Biochemist: We have a nanobody against a stress-response A/B barrel domain-containing protein from Adineta steineri.

The target: MAQNCVVTGCQLPDSPCCSRYGFCGGTAEHCDPAHGCQSGCWPASNKTKLYHHCITFRYRPEVTQAQIDSVTKAYIDVGNKALINGKKYVKIAGGRTISTEGIESNFRNGFVLTFTSAADRFHFICCEKAHQDFGNFMGQYVTQTGYNVGFDFEEEISA

The starting binder: QVQLQESGGGLVQPGGSLRLSCAASGDTSNIYLMGWYRQAPGHQRELVAVKSRGPEEYYTESVKGRFTISRDNARKMVYLQMNSLKPEDTAVYYCNARVTIGRGGFGEGYEYWGQGTQVTVSS

This is the structural model for those sequences.
Amino acid sequence: MAQNCVVTGCQLPDSPCCSRYGFCGGTAEHCDPAHGCQSGCWPASNKTKLYHHCITFRYRPEVTQAQIDSVTKAYIDVGNKALINGKKYVKIAGGRTISTEGIESNFRNGFVLTFTSAADRFHFICCEKAHQDFGNFMGQYVTQTGYNVGFDFEEEISA
Amino acid sequence: QVQLQESGGGLVQPGGSLRLSCAASGDTSNIYLMGWYRQAPGHQRELVAVKSRGPEEYYTESVKGRFTISRDNARKMVYLQMNSLKPEDTAVYYCNARVTIGRGGFGEGYEYWGQGTQVTVSS
Repeated sequence: MAQNCVVTGCQLPDSPCCSRYGFCGGTAEHCDPAHGCQSGCWPASNKTKLYHHCITFRYRPEVTQAQIDSVTKAYIDVGNKALINGKKYVKIAGGRTISTEGIESNFRNGFVLTFTSAADRFHFICCEKAHQDFGNFMGQYVTQTGYNVGFDFEEEISA
Repeated sequence: QVQLQESGGGLVQPGGSLRLSCAASGDTSNIYLMGWYRQAPGHQRELVAVKSRGPEEYYTESVKGRFTISRDNARKMVYLQMNSLKPEDTAVYYCNARVTIGRGGFGEGYEYWGQGTQVTVSS
């Protein structure tokens, strides 16, 4: 059929979704927002999302590996201390760098923080005391600027 | 350095409304969170609401549905619309700004506080 359902819409009850290619249909290729559905789509809430914060640190030259390991342990332990209604809400994986490609820009340890909701991610950023306490602790080992790089992203998981 | 100037406090009857404003000046380019705290006599300062540069908002439970935080990033302003005010909302309200001291991510930053504005809810 013609590639113009963006203009005309989809008129058939069993083919309500306009695909990324402009064809009407009722399959995931037509209806799933993740496949580029343009109209008549399945609700975006059909998918489970995870929210990830990736962060890595570098330290002043005099800081020892033992001190960096204590920072690593402390950040991972934030995942045990951070509670909402008595329940843990962030998974923190992390460790020493094992990079050998020479593009790690002297960052010495790294972490991936994983949340199951956008609200929990924001609570951690704005308002989590365990995170704030960690920041105060690690502050003694880093320069005032340039000690971290962070990057947050979403991951869609099919239900 | 960041300076914060609150306004909009006052005396209001229960059920009434107030809108607090806070203007940030100085080195405002790295402010990533702005928010409101309050302190009643004999109590510790408590978080009321926090706003990101984007859509994220946080409210303490006792004000959800009654208070709304908003932010004008261009004017460096944060506002707190307080509706359905109750006597227990009586406090000095403080504007807060959190500044990242490096490129992106969690962790280290500075906080700055305003001088506070009194909100009194009584008949």

How does it sit?

Structural biologist: Everything I say about poses and binding comes from computed structures, not measurements. Numbering is sequential along each chain. The binder's L33 in CDR1, framework L47, and V50, S52 and Y58 in CDR2 gather around the target's helical F122, H123 and C126 and neighboring C127. Binder E56 forms a salt bridge with target R121. In CDR3, R98 hydrogen-bonds to the target's C126 backbone, I101 meets Q144 and F106 meets H131, while R103 lies near a like charge, target R58.

Biochemist: What do G105P and F106Y do in CDR3?

Structural biologist: Computed binding stays about level. The pose shifts, and Y106 keeps target H131 while adding contact with I55 and Y75 and hydrogen bonds to H53 and Y75. P105, like the glycine, only grazes the target. The extra contacts bring no clear gain, so the start remains the running best.

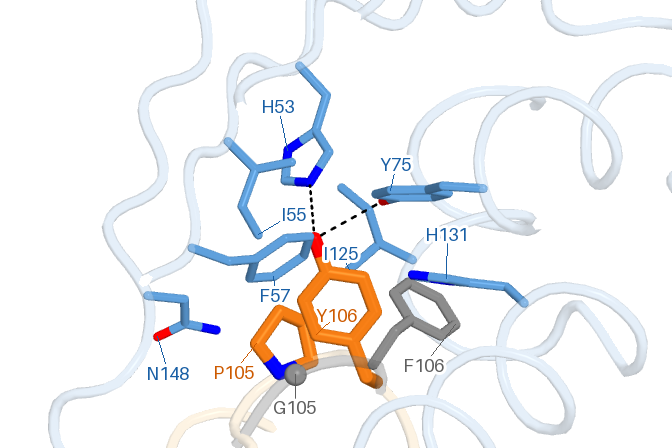
F106Y and G105P near target H53, Y75 and H131, with old side chains gray, new ones orange and target residues blue. Here and below, any dashes link polar atoms that lie close in one sampled model; some don't hold up in repeat predictions, and the text doesn't count them.

Biochemist: And V50F with F106I?

Structural biologist: That mutant comes out behind in the prediction. F50 still touches target C126, but the pose moves and I106 lies against N136 and G139 instead of H131. Either extra bulk at 50 or the lost ring at 106 could be responsible.

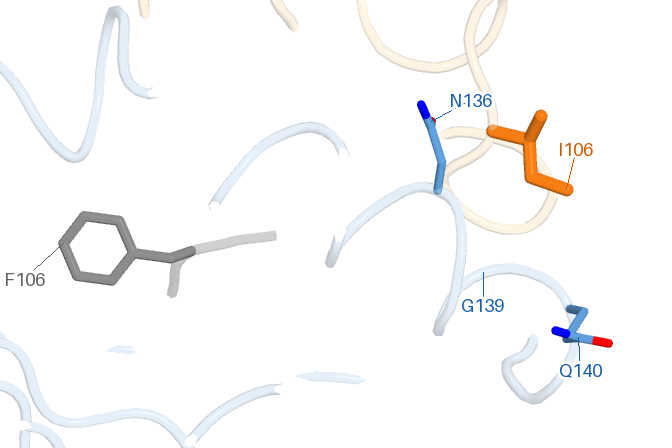
F106I near target N136 and G139, with the old binder laid onto the new pose.

Biochemist: What about L33R and I101Y?

Structural biologist: They are expected to reduce affinity sharply. No reliable pose emerges, so I can only reason from the old contacts. L33 rests on target F122 and C126, a nonpolar patch that probably suits arginine poorly, though tyrosine might also disturb the contact with target Q144.

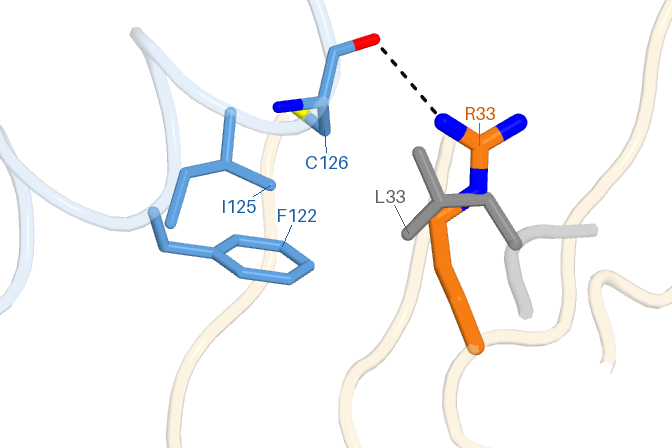
L33R beside target F122, I125 and C126.

Biochemist: Suppose we take L33T with Y58S.

Structural biologist: Computed binding goes down, and the binder's placement becomes uncertain. Y58 covers target F122, H123, C126 and C127, which serine is too small to span. Threonine also adds polarity beside F122, so both changes plausibly weaken the same patch.

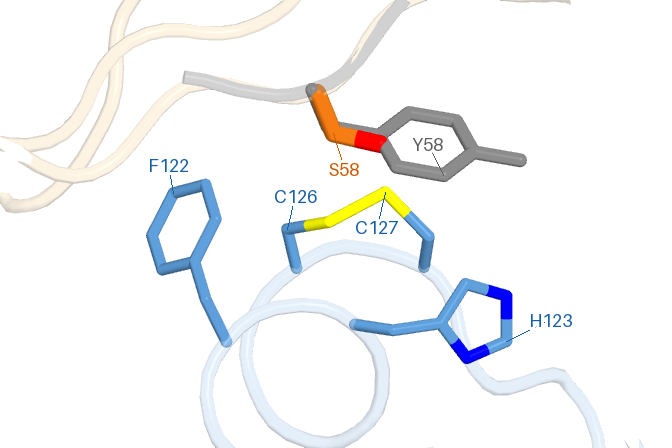
Y58S laid onto the earlier pose, near target F122, H123, C126 and C127.

Biochemist: How do R98F and G104Y fare?

Structural biologist: They come out far behind in the prediction, without a trustworthy pose. Phenylalanine cannot make R98's hydrogen bond to the target's C126 backbone. G104 only brushes target N148, but replacing a glycine may restrict how CDR3 bends.

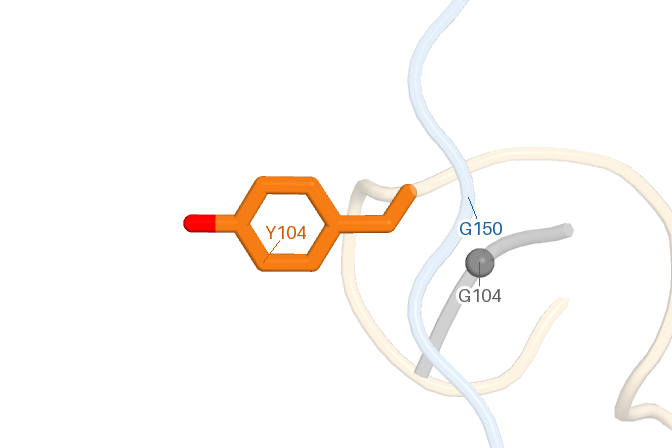
G104Y near target G150.

Biochemist: And Y58W together with R103G?

Structural biologist: This mutant is expected to enhance affinity and becomes the running best. W58 keeps contact with target F122, C126 and C127 and hydrogen-bonds to H123. Glycine removes the positive charge near target R58, and its backbone bonds to N148. In the shifted pose, binder G102 and Y110 also bond to the target's backbone at G146 and Q144, respectively. A broader ring and relieved repulsion could both help, but I cannot separate them.

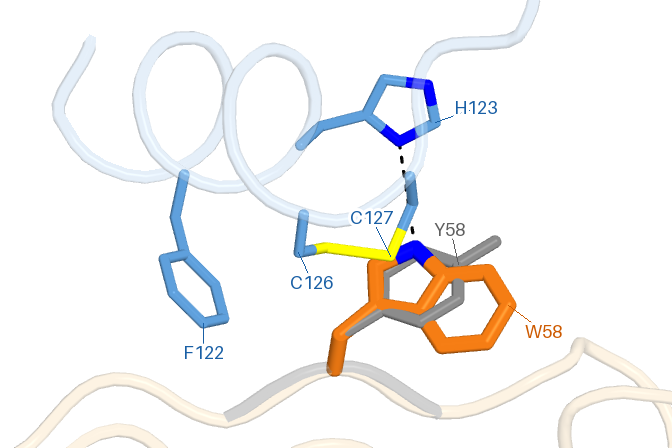
Y58W near target F122, H123, C126 and C127, with the old binder laid onto the new pose.

Biochemist: From there, what happens with S52Y and Y110L?

Structural biologist: Computed binding goes down steeply, and the model cannot place the binder with confidence. Little S52 sits against target F122, where tyrosine may not fit. Leucine also lacks the hydroxyl of Y110, which bonds to the target's Q144 backbone and lies along Q144 and T145.

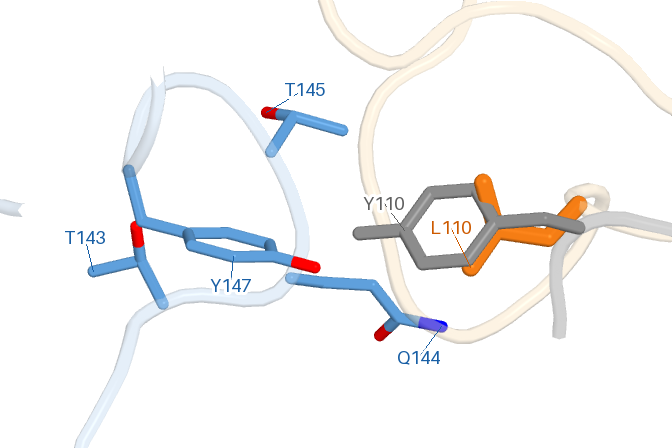
Y110L laid onto the earlier pose, near target Q144 and T145.

Biochemist: What of V50T and E56I in CDR2?

Structural biologist: In the prediction they come out far behind, with no dependable pose. Isoleucine cannot keep E56's salt bridge to target R121, and threonine puts a hydroxyl where valine makes nonpolar contact with target C126.

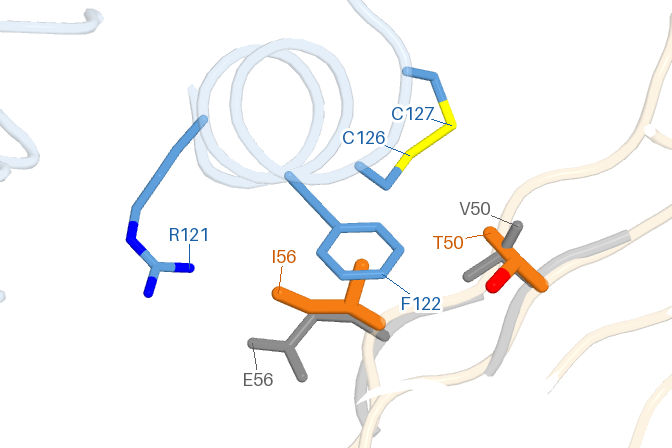
E56I and V50T laid onto the earlier pose, near target R121, F122 and C126.

Biochemist: And V50G paired with Y110W?

Structural biologist: The pair is expected to reduce affinity greatly, and the binding mode is unresolved. Glycine removes the side chain touching target C126, perhaps leaving a cavity, while tryptophan may be awkward beside target Q144 and T145.

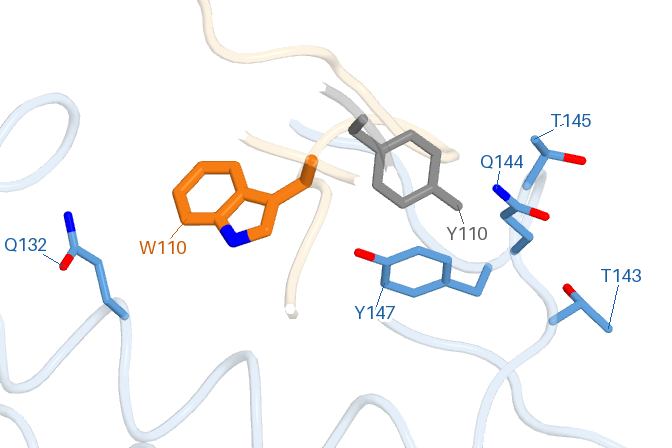
Y110W near target Q144, T145 and Y147.

Biochemist: What do E56D, G107R and Y110N give?

Structural biologist: Computed binding goes up, making this the running best. D56, though shorter, retains the salt bridge to target R121 and the contact with F122. R107 lies against target Y147, whereas the glycine only skimmed N136, and arginine often pairs well with aromatic rings. N110 hardly reaches Q144, and the hydrogen bonds from binder positions 110 and 102 disappear. Those bonds therefore seem dispensable here, though no single change can take the credit.

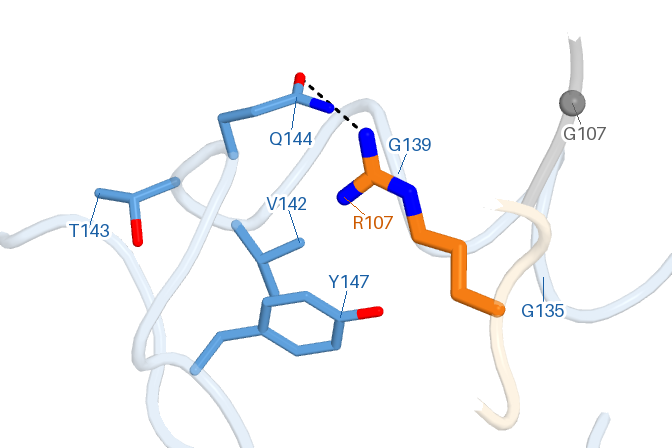
G107R near target T143, Q144 and Y147, with the old binder laid onto the new pose.

Biochemist: How about R98E with G104L?

Structural biologist: This mutant comes out behind in the prediction. E98 makes no lasting contact, consistent with a carboxylate being unable to donate arginine's hydrogen bond to the target's C126 backbone. Binder V50 loses C126 too, although Y32 gains target I125. L104, replacing a glycine with no stable contact, merely brushes target I55 and N148.

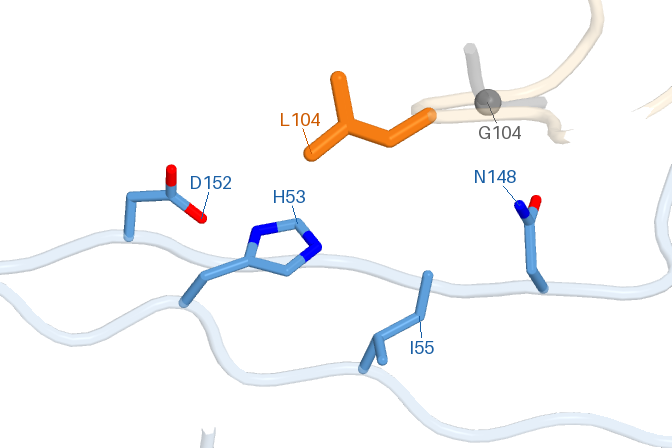
G104L near target I55 and N148.

Biochemist: And F106L with R107Y?

Structural biologist: Computed binding is essentially unchanged, so the running best stays. F106 lies on target G135 and M138, while L106 meets F57, H131, F134 and G135. Y107 gives up arginine's contact with target Y147. The changes may offset each other, or both may matter little.

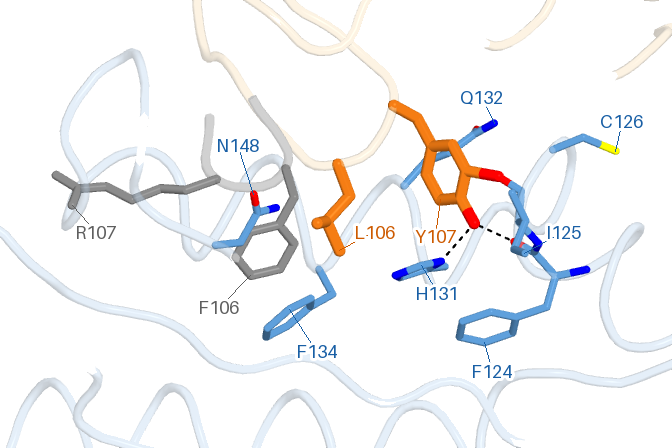
F106L and R107Y near target H131, Q132 and F134.

Biochemist: What follows from S52V and G103Y?

Structural biologist: They are expected to reduce affinity substantially, and no convincing pose appears. Branched valine may crowd target F122 where serine fits. G103 now only grazes target N148, so any cost there may involve loop shape or space.

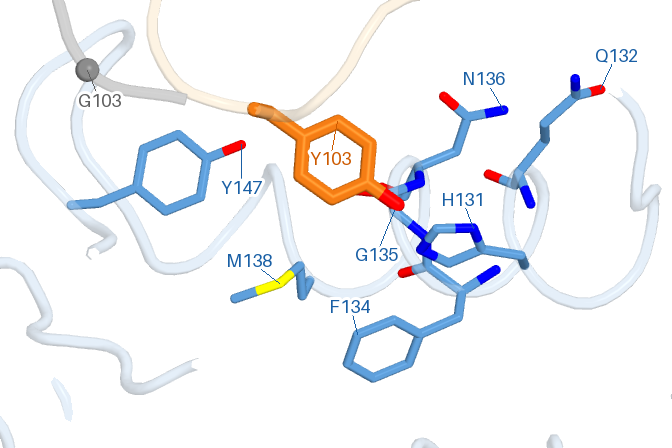
G103Y laid onto the earlier pose, near target H131, F134 and Y147.

Biochemist: Consider L33H, D56I and W58I.

Structural biologist: Computed binding goes down a long way, leaving the pose in doubt. All three positions touch target F122. Together the changes make 33 more polar, remove the acid facing target R121, and discard the ring that hydrogen-bonds to H123 and covers C126 and C127.

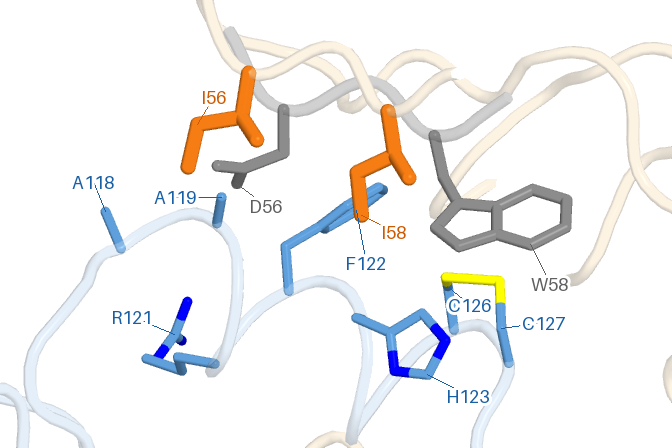
W58I and D56I near target R121, F122, H123 and C126.

Biochemist: And D56L with F106Q?

Structural biologist: The prediction has this mutant coming out far behind, again without a reliable placement. Leucine cannot pair with target R121, and glutamine puts a polar group where F106 rests on target G135 and M138. Both losses could contribute.

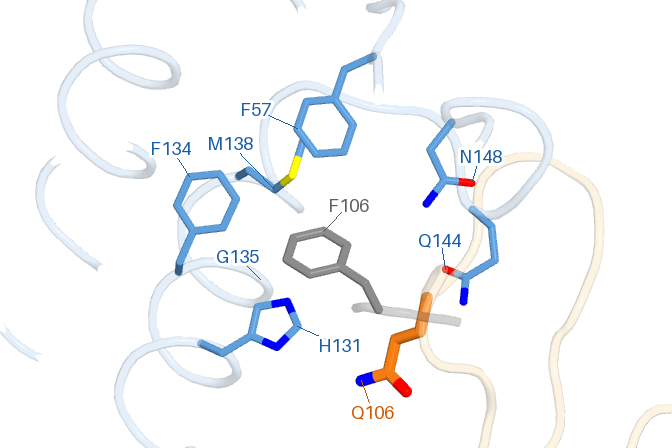
F106Q laid onto the earlier pose, near target F134, G135 and M138.

Biochemist: What about L33V and E108F?

Structural biologist: This mutant comes out ahead in the prediction and becomes the running best. V33 keeps leucine's contacts with target F122 and C126. In CDR3, F108 reaches C126, whereas the glutamate had no consistent partner. W58 gains target A119 but loses F122, C126 and its hydrogen bond to H123. More nonpolar cover for C126 may help, though the changes are not tested separately.

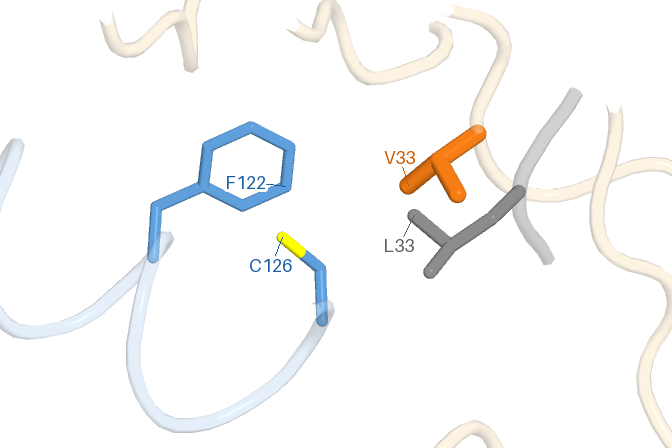
L33V beside target F122 and C126.

Biochemist: Which design is best overall?

Structural biologist: That one, carrying L33V, E56D, Y58W, R103G, G107R, E108F and Y110N. Its computed binding is far above the start's, although the modelled interface is only moderately confident.

Its sequence: QVQLQESGGGLVQPGGSLRLSCAASGDTSNIYVMGWYRQAPGHQRELVAVKSRGPDEWYTESVKGRFTISRDNARKMVYLQMNSLKPEDTAVYYCNARVTIGGGGFRFGNEYWGQGTQVTVSS

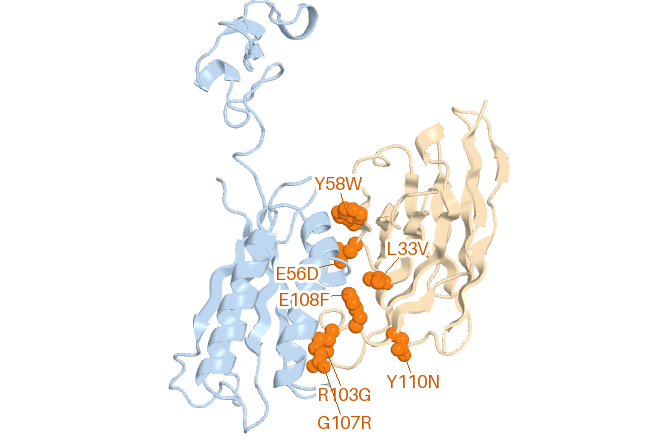
The final complex, with the target pale blue, the binder pale orange and side chains differing from the start as orange spheres.

Biochemist: So what does this target want from a binder?

Structural biologist: The predictions favor nonpolar cover for the target's F122, C126 and C127, shared among binder V33, L47, V50 and F108, with a small serine at 52. They favor an acid at 56 for target R121, a large aromatic at 58 beside H123, and arginine at 98 for the C126 backbone.

In CDR3, binder I101 meets target Q144, and R107 rests on Y147 while bonding to the T143 backbone. F106 contacts target H131, F134, G135, M138 and Y147, though mutants with tyrosine or leucine there hold level. Glycines at 103 and 104 look worth keeping.

The predictions argue against polar or charged residues at 33, replacing V50, enlarging 52, losing the acid at 56 or the ring at 58, and replacing R98. A positive charge near target R58 also seems best avoided. Since every mutant combines changes, each of these preferences remains an inference.